User: The target is a monooxygenase.

Target sequence: MPQDGPNVDVEIDPAHFRDVLGNYPTGVCVITASHASNGAVGIVVGSFGSVSLDPPLVAFYIGKGSGSWPQVRECGQFCVNVLGEDQLDLCGRIASRREDKFHDVAHRLTENGMPVLDDVVAYIECAIDAEIDAGDHFIVLGRVINLTTERDVGPLLFFRGGYGRFKELDE

Starting nanobody, numbered sequentially along the chain: EVQLVESGGGLVQTGGSLRLSCTASGSDFSLMWLGWYRQVPGTQYELVAGISTRGSTNYEDSVKGRFTISRDNAKNTLYLQMNSLKPEDTGMYYCAGFYSLDKEYSWGQGTQVTVSS

Structure prediction before any mutation:
């Protein structure tokens, strides 16, 4: 029997999908919140971006299997910490499953009660605006409450399966 | 879920060499960013060397020229060749890696490296 509609039976090999999408560079951010029972919690993401100026919205994507996302969800608010090129060690600490991952992580609380990591490039304080199902991830929208640049340093980047630094174009 | 197991640590004198290995099971090793971390117990982890899925490498400044990270995807094995070892290289060395930034790293149990004066 002939096929009448578009045939989308092209299987996307997961390794190919990952390889191709790795050509799109991202920054590296830590999503932080202060949980009533657990203190500071954090999630590393590369999927952060600006969404809207009016209203002021940002977004990131988080896997549904994240153990830390439910804790941030309970807070109803979070801070986005944009990591500098010198903060790869910090990134690794936050990404670990160790219970002591915040033990020696320098941070402070903002007036809104959100943890801000020391020496980040910038931070953006948000209320959770929406959590949207997107396959094996959520898309999380944040309503921006406050944002600040903290240091004049290059960002930590992720590109083609590896970490890197920003280099301005010659000249 | 990937399992990572380190080996090759030991006691060595200043100026000596060691080769650490990290074997992986359960998953597509070639798709992972991988790194070696080290820690003196009770202190923070330090990334010593990292290697991308495409083989590009990063090193902490204190080990550049002395350490070489490499991967053999056919054997699901990550290596750290450590030459010209110094007492400050002493620590517990961990293999770690991930497929995606939005997931926690997989970590090994560690292998001890001790460099004597």
């Amino acid at each position: 029997m002939p096929q009448d509609g578009p045939n989308v039976d092209v299987e996307i090999d997961p390794a190919h999908f990952r390889d191709v999408l790795g050509n799109y560079p991202t920054g590296v951010c830590v999503i932080t919140a202060s949980h009533a029972s657990n203190g500071a919690v954090g999630i590393v993401v590369g999927s952060f971006g600006s969404v809207s100026l009016d209203p002021p919205l940002v977004a990131f994507y988080i896997g549904k299997g994240s153990g830390s996302w439910p804790q941030v969800r309970e807070c109803g608010q979070f801070c986005v910490n944009v990591l500098g090129e010198d903060q790869l060690d910090l990134c690794g600490r936050i990404a670990s499953r160790r219970e002591d991952k915040f033990h020696d992580v320098a941070h402070r609380l903002t007036e809104n009660g959100m943890p801000v990591l020391d020496d980040v490039v910038a931070y953006i304080e948000c209320a959770i605006d929406a959590e949207i199902d997107a396959g094996d991830h959520f898309i999380v929208l944040g309503r921006v409450i406050n944002l600040t640049t903290e240091r004049d340093v290059g960002p930590l980047l992720f590109f083609r399966g590896g970490y890197g630094r920003f280099k301005e174009l010659d000249e | 879920e990937v399992q990572l197991v380190e080996s090759g640590g030991g006691l060595v004198q200043t100026g000596g060499s060691l080769r650490l290995s990290c074997t992986a099971s359960g998953s597509d090793f070639s798709l992972m960013w991988l790194g070696w971390y080290r820690q003196v117990p009770g202190t923070q982890y330090e990334l010593v060397a990292g290697i991308s899925t495409r083989g590009s490498t990063n090193y902490e400044d204190s080990v550049k020229g002395r350490f070489t990270i490499s991967r053999d995807n056919a054997k699901n094995t990550l290596y750290l060749q450590m030459n010209s070892l110094k007492p400050e290289d002493t620590g517990m060395y961990y293999c770690a890696g991930f497929y995606s930034l939005d997931k926690e790293y997989s970590w090994g149990q560690g292998t001890q490296v001790t460099v004597s004066s």

Reply: Every structure and outcome here is a computed prediction, with no measured affinity behind it.

User: Choose one label for F98L with Y105M: beneficial, detrimental, or neutral.

Reply: Beneficial, by prediction, so this becomes the parent. Both edits replace aromatic residues in CDR3. Leu98 keeps the contact with the target's Phe158 but gives up Tyr163. Met105 only grazes the target's Ala95, where the tyrosine made a backbone hydrogen bond and also bonded to Tyr163. These losses don't explain the gain, and neither edit can take the credit alone.

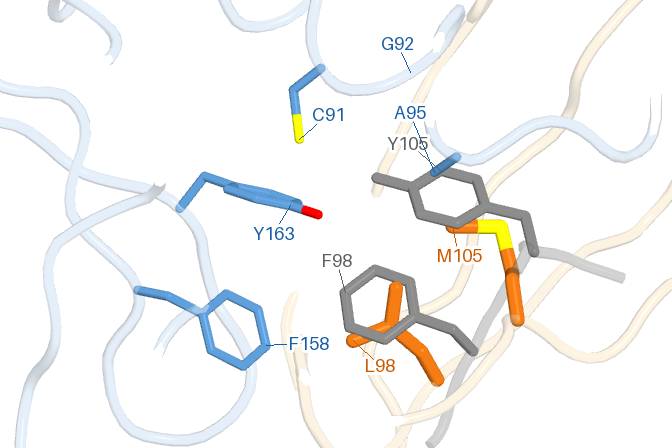
Y105M and F98L near the target's Ala95, Phe158 and Tyr163, with old side chains gray, new ones orange and target residues blue. The close-ups each come from a single predicted structure, whose polar contacts are dashed; some don't hold up in repeat predictions, and the text doesn't count them.

User: Does the S52P and D102E variant improve binding to the target?

Reply: No, it is a large predicted regression. In CDR2, Pro52 brushes the target's Gly161 and Gly162 much as serine does. In CDR3, Glu102 keeps the aspartate's hydrogen bonds to the target's Gly46 and Ser47 but fits less closely against Gly46. Proline may strain its loop, or glutamate may be too long; this trial can't separate them.

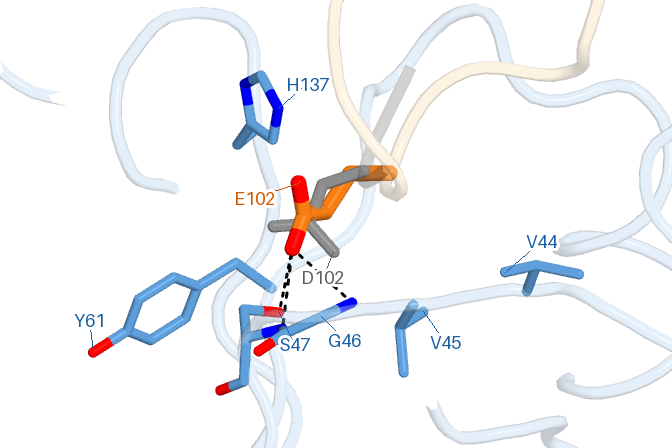
D102E with the target's Gly46, Ser47 and His137.

User: Up, down, or flat: how do D28Q and L31Y affect binding?

Reply: Down, in the prediction. In CDR1, Asp28 forms a salt bridge with the target's Arg18 and touches Ala15, while neutral Gln28 hardly reaches Arg18. Tyr31 meets the target's Ala15 and Asp19 just as leucine does. The lost charge pair is a plausible cause, though the bulkier ring may contribute.

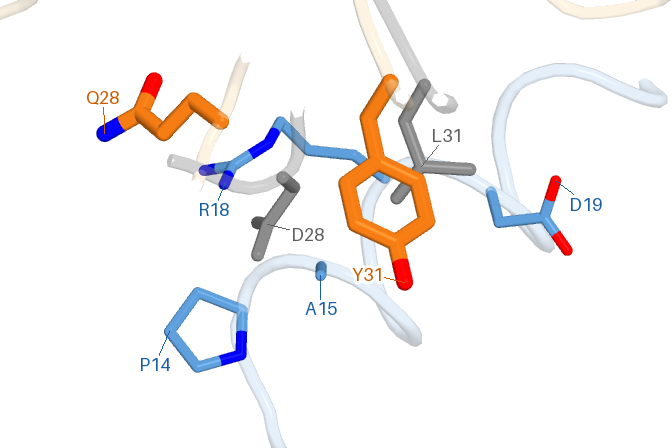
L31Y and D28Q beside the target's Ala15, Arg18 and Asp19.

User: Would you keep K103L or drop it?

Reply: Keep it; predicted binding improves, and this is the new parent. Lys103 in CDR3 lies against the target's His137. With leucine the pose shifts, and Leu103 settles against the target's Val28, Val45, Gly46 and Phe158, taking over the first three from the binder's Leu101. This largely nonpolar patch probably suits leucine far better than a charged side chain.

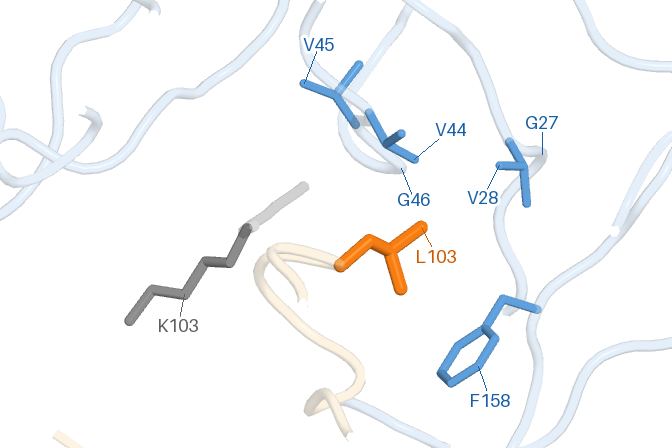
K103L near the target's Val28, Val45, Gly46 and Phe158, with the old binder laid onto the new pose.

User: In which direction does M105R push binding?

Reply: Sharply downward, as modelled. In the current parent, Met105 rests against the target's helix at Gly92 and Ala95. Arg105 keeps Ala95 and gains a hydrogen bond to the target's Tyr163, but loses Gly92. That bond likely fails to repay the cost of putting a charge against this nonpolar surface.

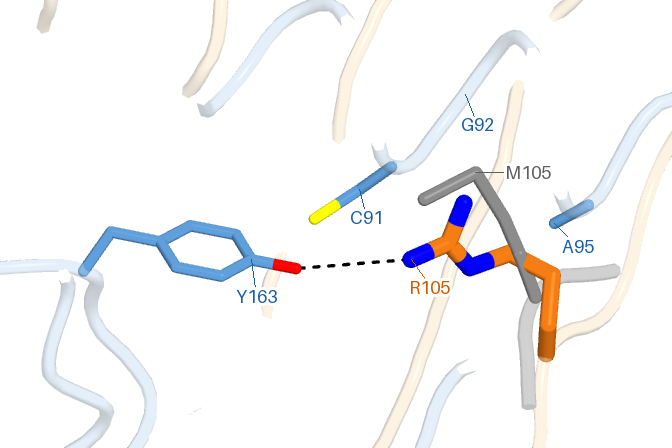
M105R among the target's Cys91, Gly92, Ala95 and Tyr163.

User: Is the S100H variant a stronger binder?

Reply: No, it is predicted to bind about as well, so the parent stays. Ser100 in CDR3 touches the target's Phe158. His100 instead meets the helix at Leu21 and Gly22, and its backbone hydrogen-bonds to Arg18. The binder's Leu101 meanwhile loses Arg18 and Leu21, so this looks like an even trade.

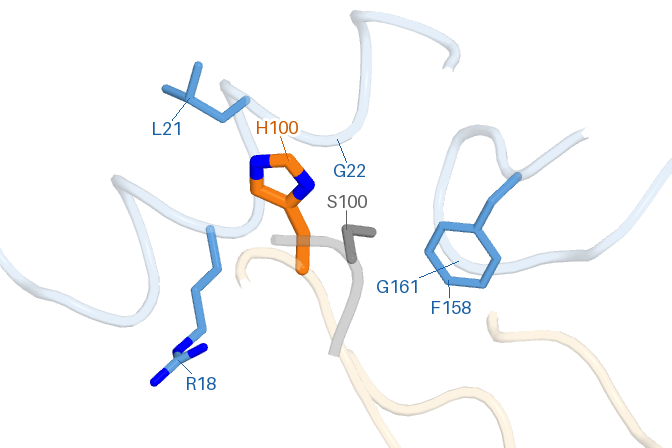
S100H with the target's Arg18, Leu21, Gly22 and Phe158.

User: How would you label T53K with S100H: beneficial, detrimental, or neutral?

Reply: Beneficial, the prediction says, and both edits enter the parent. Thr53 in CDR2 hydrogen-bonds to the target's backbone at Arg160 and Gly161. Lys53 keeps the Gly161 bond, lies along Arg160 and reaches Asp19 to form a salt bridge. His100 makes the same trade as before. Since S100H alone is neutral, the lysine and its charge pair probably supply the gain, though it may depend on having both edits.

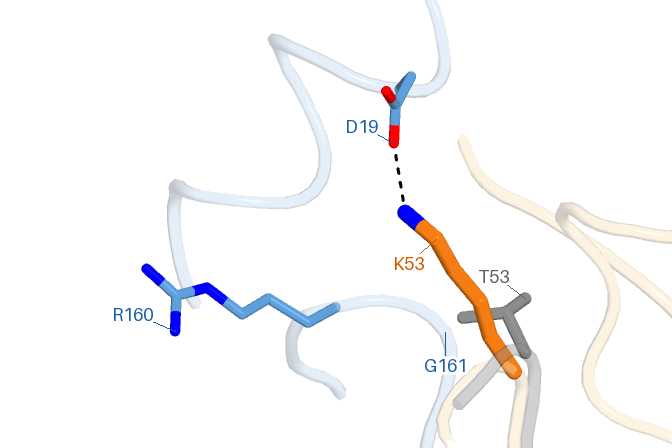
T53K with the target's Asp19, Arg160 and Gly161.

User: Is L103H an improvement in binding?

Reply: No, a computed regression. His103 keeps leucine's contacts with the target's Val28, Val45 and Phe158, loses Gly46, and adds Val44 and Tyr163. The patch stays occupied, but a polar ring is probably a poorer match for these greasy side chains.

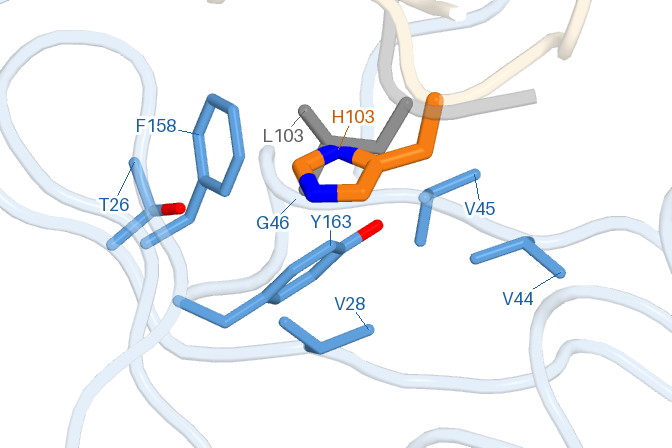
L103H among the target's Val28, Val44, Val45, Phe158 and Tyr163.

User: Is binding up, down, or flat with L31I?

Reply: Flat, as predicted, so Leu31 stays. Both isomers lie against the target's helix at Ala15, Arg18 and Asp19. This spot seems indifferent to where the side chain branches.

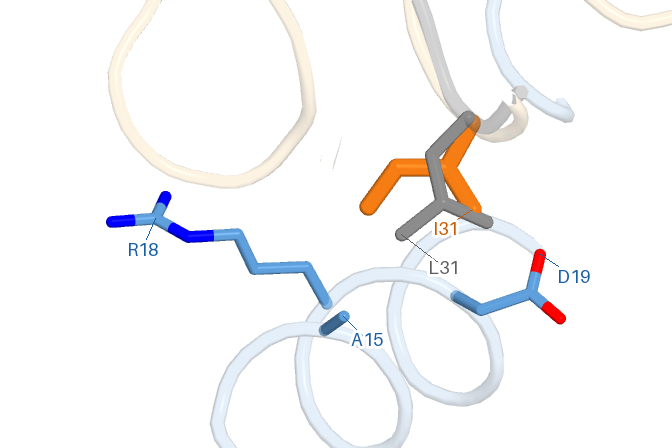
L31I beside the target's Ala15, Arg18 and Asp19.

User: Keep or drop Y99I?

Reply: Either way; predicted binding doesn't shift, and the parent keeps Tyr99. Both residues at this CDR3 position lean on the target's Arg18, which suggests that the contact needs neither a ring nor a hydroxyl.

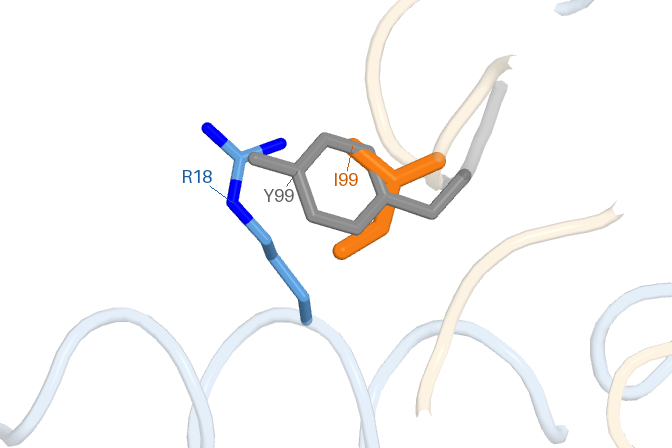
Y99I next to the target's Arg18.

User: Which way do R54Y and Y99W push binding?

Reply: Downward, in the model. Tyr54 in CDR2 keeps the arginine's contact with the target's Arg160 while removing a close pairing of like charges. Trp99 still meets the target's Arg18. Elsewhere, the binder's Met105 loses the target's Cys91. The contacts don't clearly explain the decline, and either large ring could be responsible.

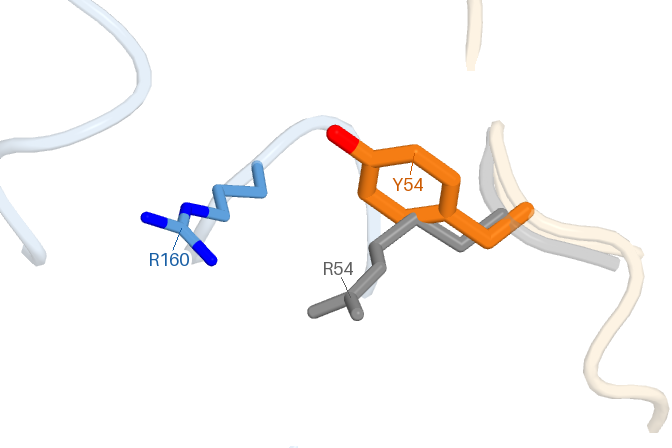
R54Y next to the target's Arg160.

User: Do W33R and R54E make a stronger binder?

Reply: No, the predicted binder is much weaker. Trp33 in CDR1 lies against the target's Phe158 and Tyr163, whereas Arg33 retains only Tyr163. Glu54 scarcely reaches the target's Arg160. The framework suffers too, as the binder's Leu47 loses the target's Leu88 and Asp89. Putting a charge in place of tryptophan beside aromatic residues is a likely cost, but this pair alone can't establish it.

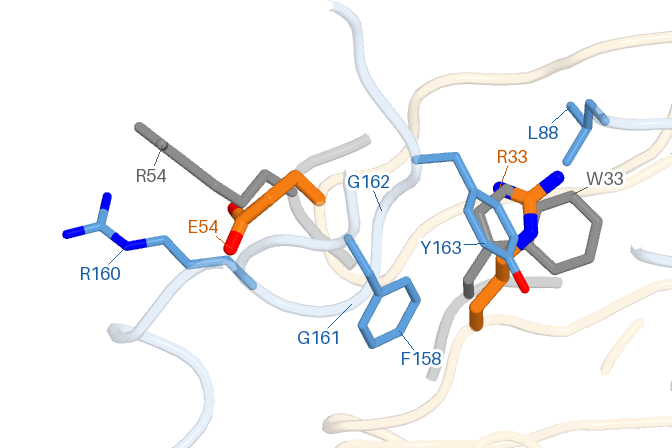
W33R and R54E near the target's Phe158, Arg160 and Tyr163.

User: And R54E alone: beneficial, detrimental, or neutral?

Reply: Neutral, by prediction, so Arg54 stays. Reversing the charge might seem attractive beside the target's Arg160, but Glu54 makes only a glancing contact and no salt bridge. This points to W33R as the main cause of the previous trial's loss.

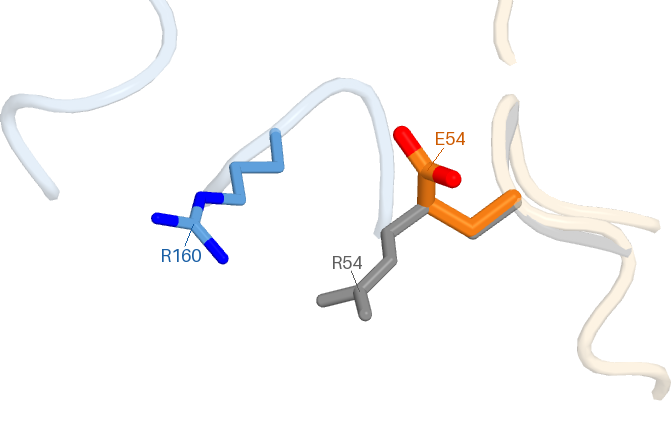
R54E next to the target's Arg160.

User: Does L98P with Y99G improve binding?

Reply: No, the model shows a regression. Pro98 still touches the target's Phe158. Gly99 has no side chain to rest against the target's Arg18 and offers a backbone hydrogen bond instead. That missing side chain may matter, and proline followed by glycine could also change how the base of CDR3 folds.

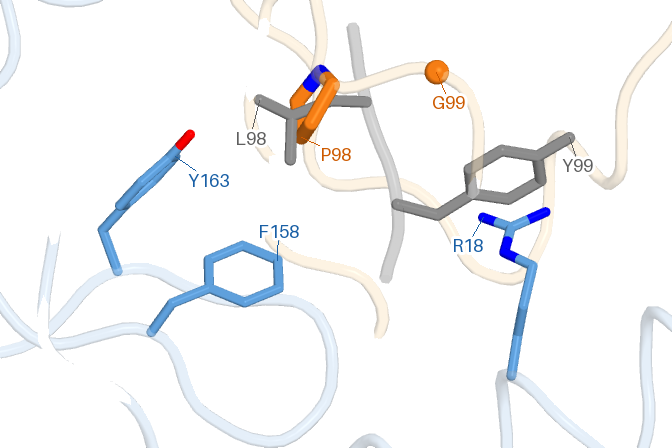
L98P and Y99G with the target's Arg18, Phe158 and Tyr163.

User: Up, down, or flat for L31G with L98K?

Reply: Far down, as computed. Gly31 gives up leucine's hold on the target's Ala15, Arg18 and Asp19. Lys98 touches the target's Phe158 and now Tyr163, but brings a charge to that aromatic surface. The binder's Asp102 also loses its hydrogen bond to the target's His137. Either edit could account for the drop.

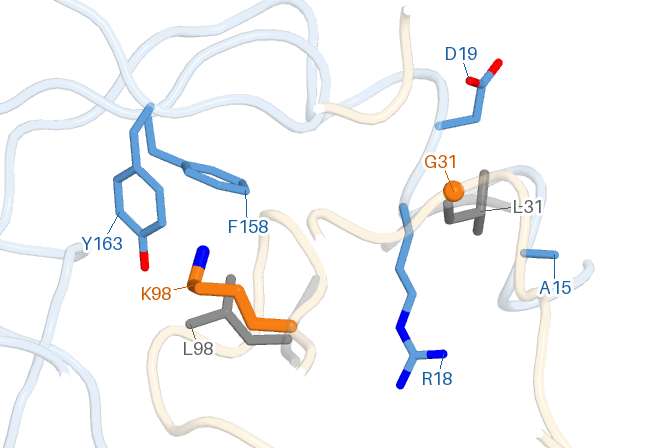
L98K and L31G with the target's Ala15, Arg18, Asp19, Phe158 and Tyr163.

User: Would you keep S52Y or drop it?

Reply: Drop it; predicted binding suffers badly. Ser52 just skims the target's Gly161 and Gly162, and with tyrosine the model finds no reliable placement for the binder. There are no new contacts to interpret, but the likely reading is that a large ring has no room so near the target's backbone.

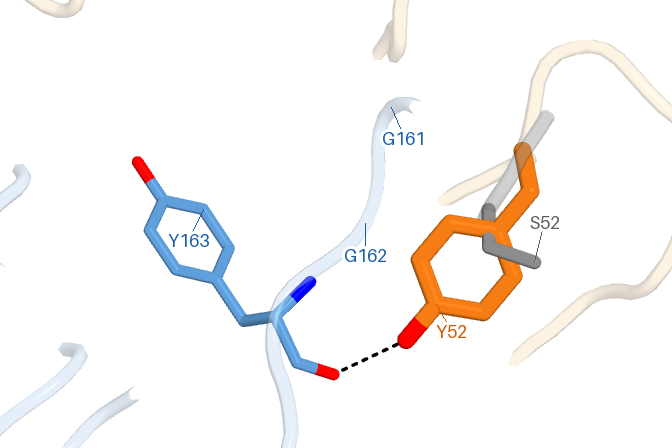
S52Y near the target's Gly161, Gly162 and Tyr163.

User: In which direction do S52N and L103V push binding?

Reply: Steeply downward, by prediction. Asn52 gains contact with the target's Gly162 and a hydrogen bond to the backbone of Tyr163. The shorter Val103, however, makes no lasting contact with the target, abandoning Val28, Val45, Gly46 and Phe158. Vacating that patch is a plausible cause, though every variant that replaces Ser52 also fares badly.

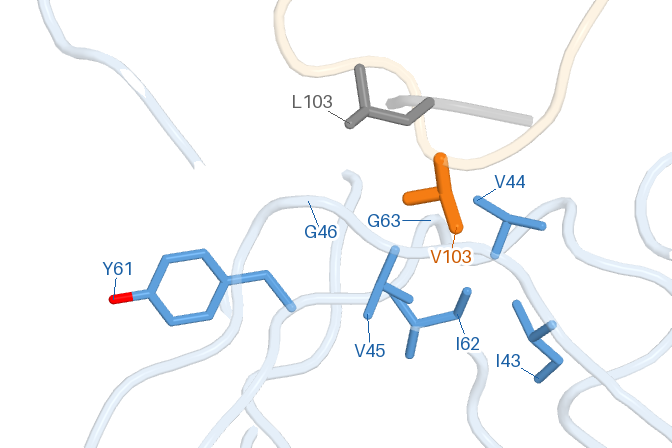
L103V near the target's Val44, Val45 and Gly46.

User: Which design is best overall?

Reply: The parent carrying T53K, F98L, S100H, K103L and Y105M. It is predicted to bind far better than the start, and its modelled interface is confident.

Final sequence: EVQLVESGGGLVQTGGSLRLSCTASGSDFSLMWLGWYRQVPGTQYELVAGISKRGSTNYEDSVKGRFTISRDNAKNTLYLQMNSLKPEDTGMYYCAGLYHLDLEMSWGQGTQVTVSS

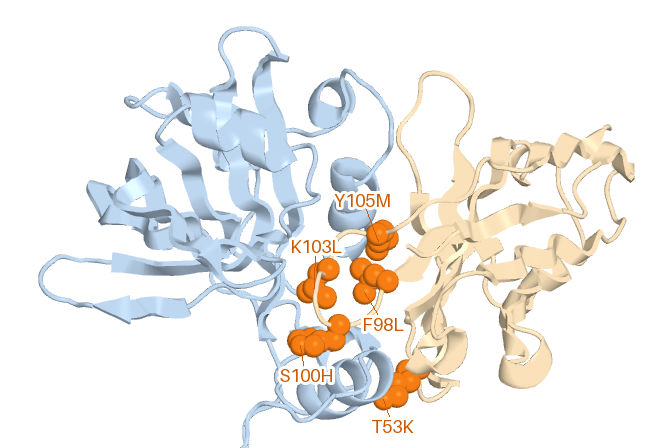
The final complex, with the target pale blue, the binder pale orange and side chains that differ from the start as orange spheres.

User: What does this target want from a binder?

Reply: The predictions favor nonpolar cover for the target's strand residues Val28, Val45, Phe158 and Tyr163. The clearest case is binder position 103, where leucine beats lysine and histidine, and valine appears too short. Trp33 and Leu98 cover the neighboring aromatic surface, while Met105 bridges Tyr163 and the helix at Cys91 and Gly92.

Along the target's helix from Ala15 to Gly22, they favor Lys53 paired with Asp19, leucine or isoleucine at binder position 31, and tyrosine or isoleucine at 99. Asp28, near the target's Arg18, is worth retaining on weaker evidence, as is Asp102 beside His137. Position 100 accepts serine or histidine, and 54 arginine or glutamate. The framework residues Tyr37, Gln44, Tyr45, Leu47 and Trp107 contact the target between Leu88 and Arg98, but no trial varies them.

The predictions argue against arginine at binder positions 33 and 105, a polar side chain at 103, and bulk in place of Ser52. Glycine at 31 or 99 and lysine or proline at 98 are also suspect, though they appear only in paired edits. An added hydrogen bond does not seem to make up for lost nonpolar contact.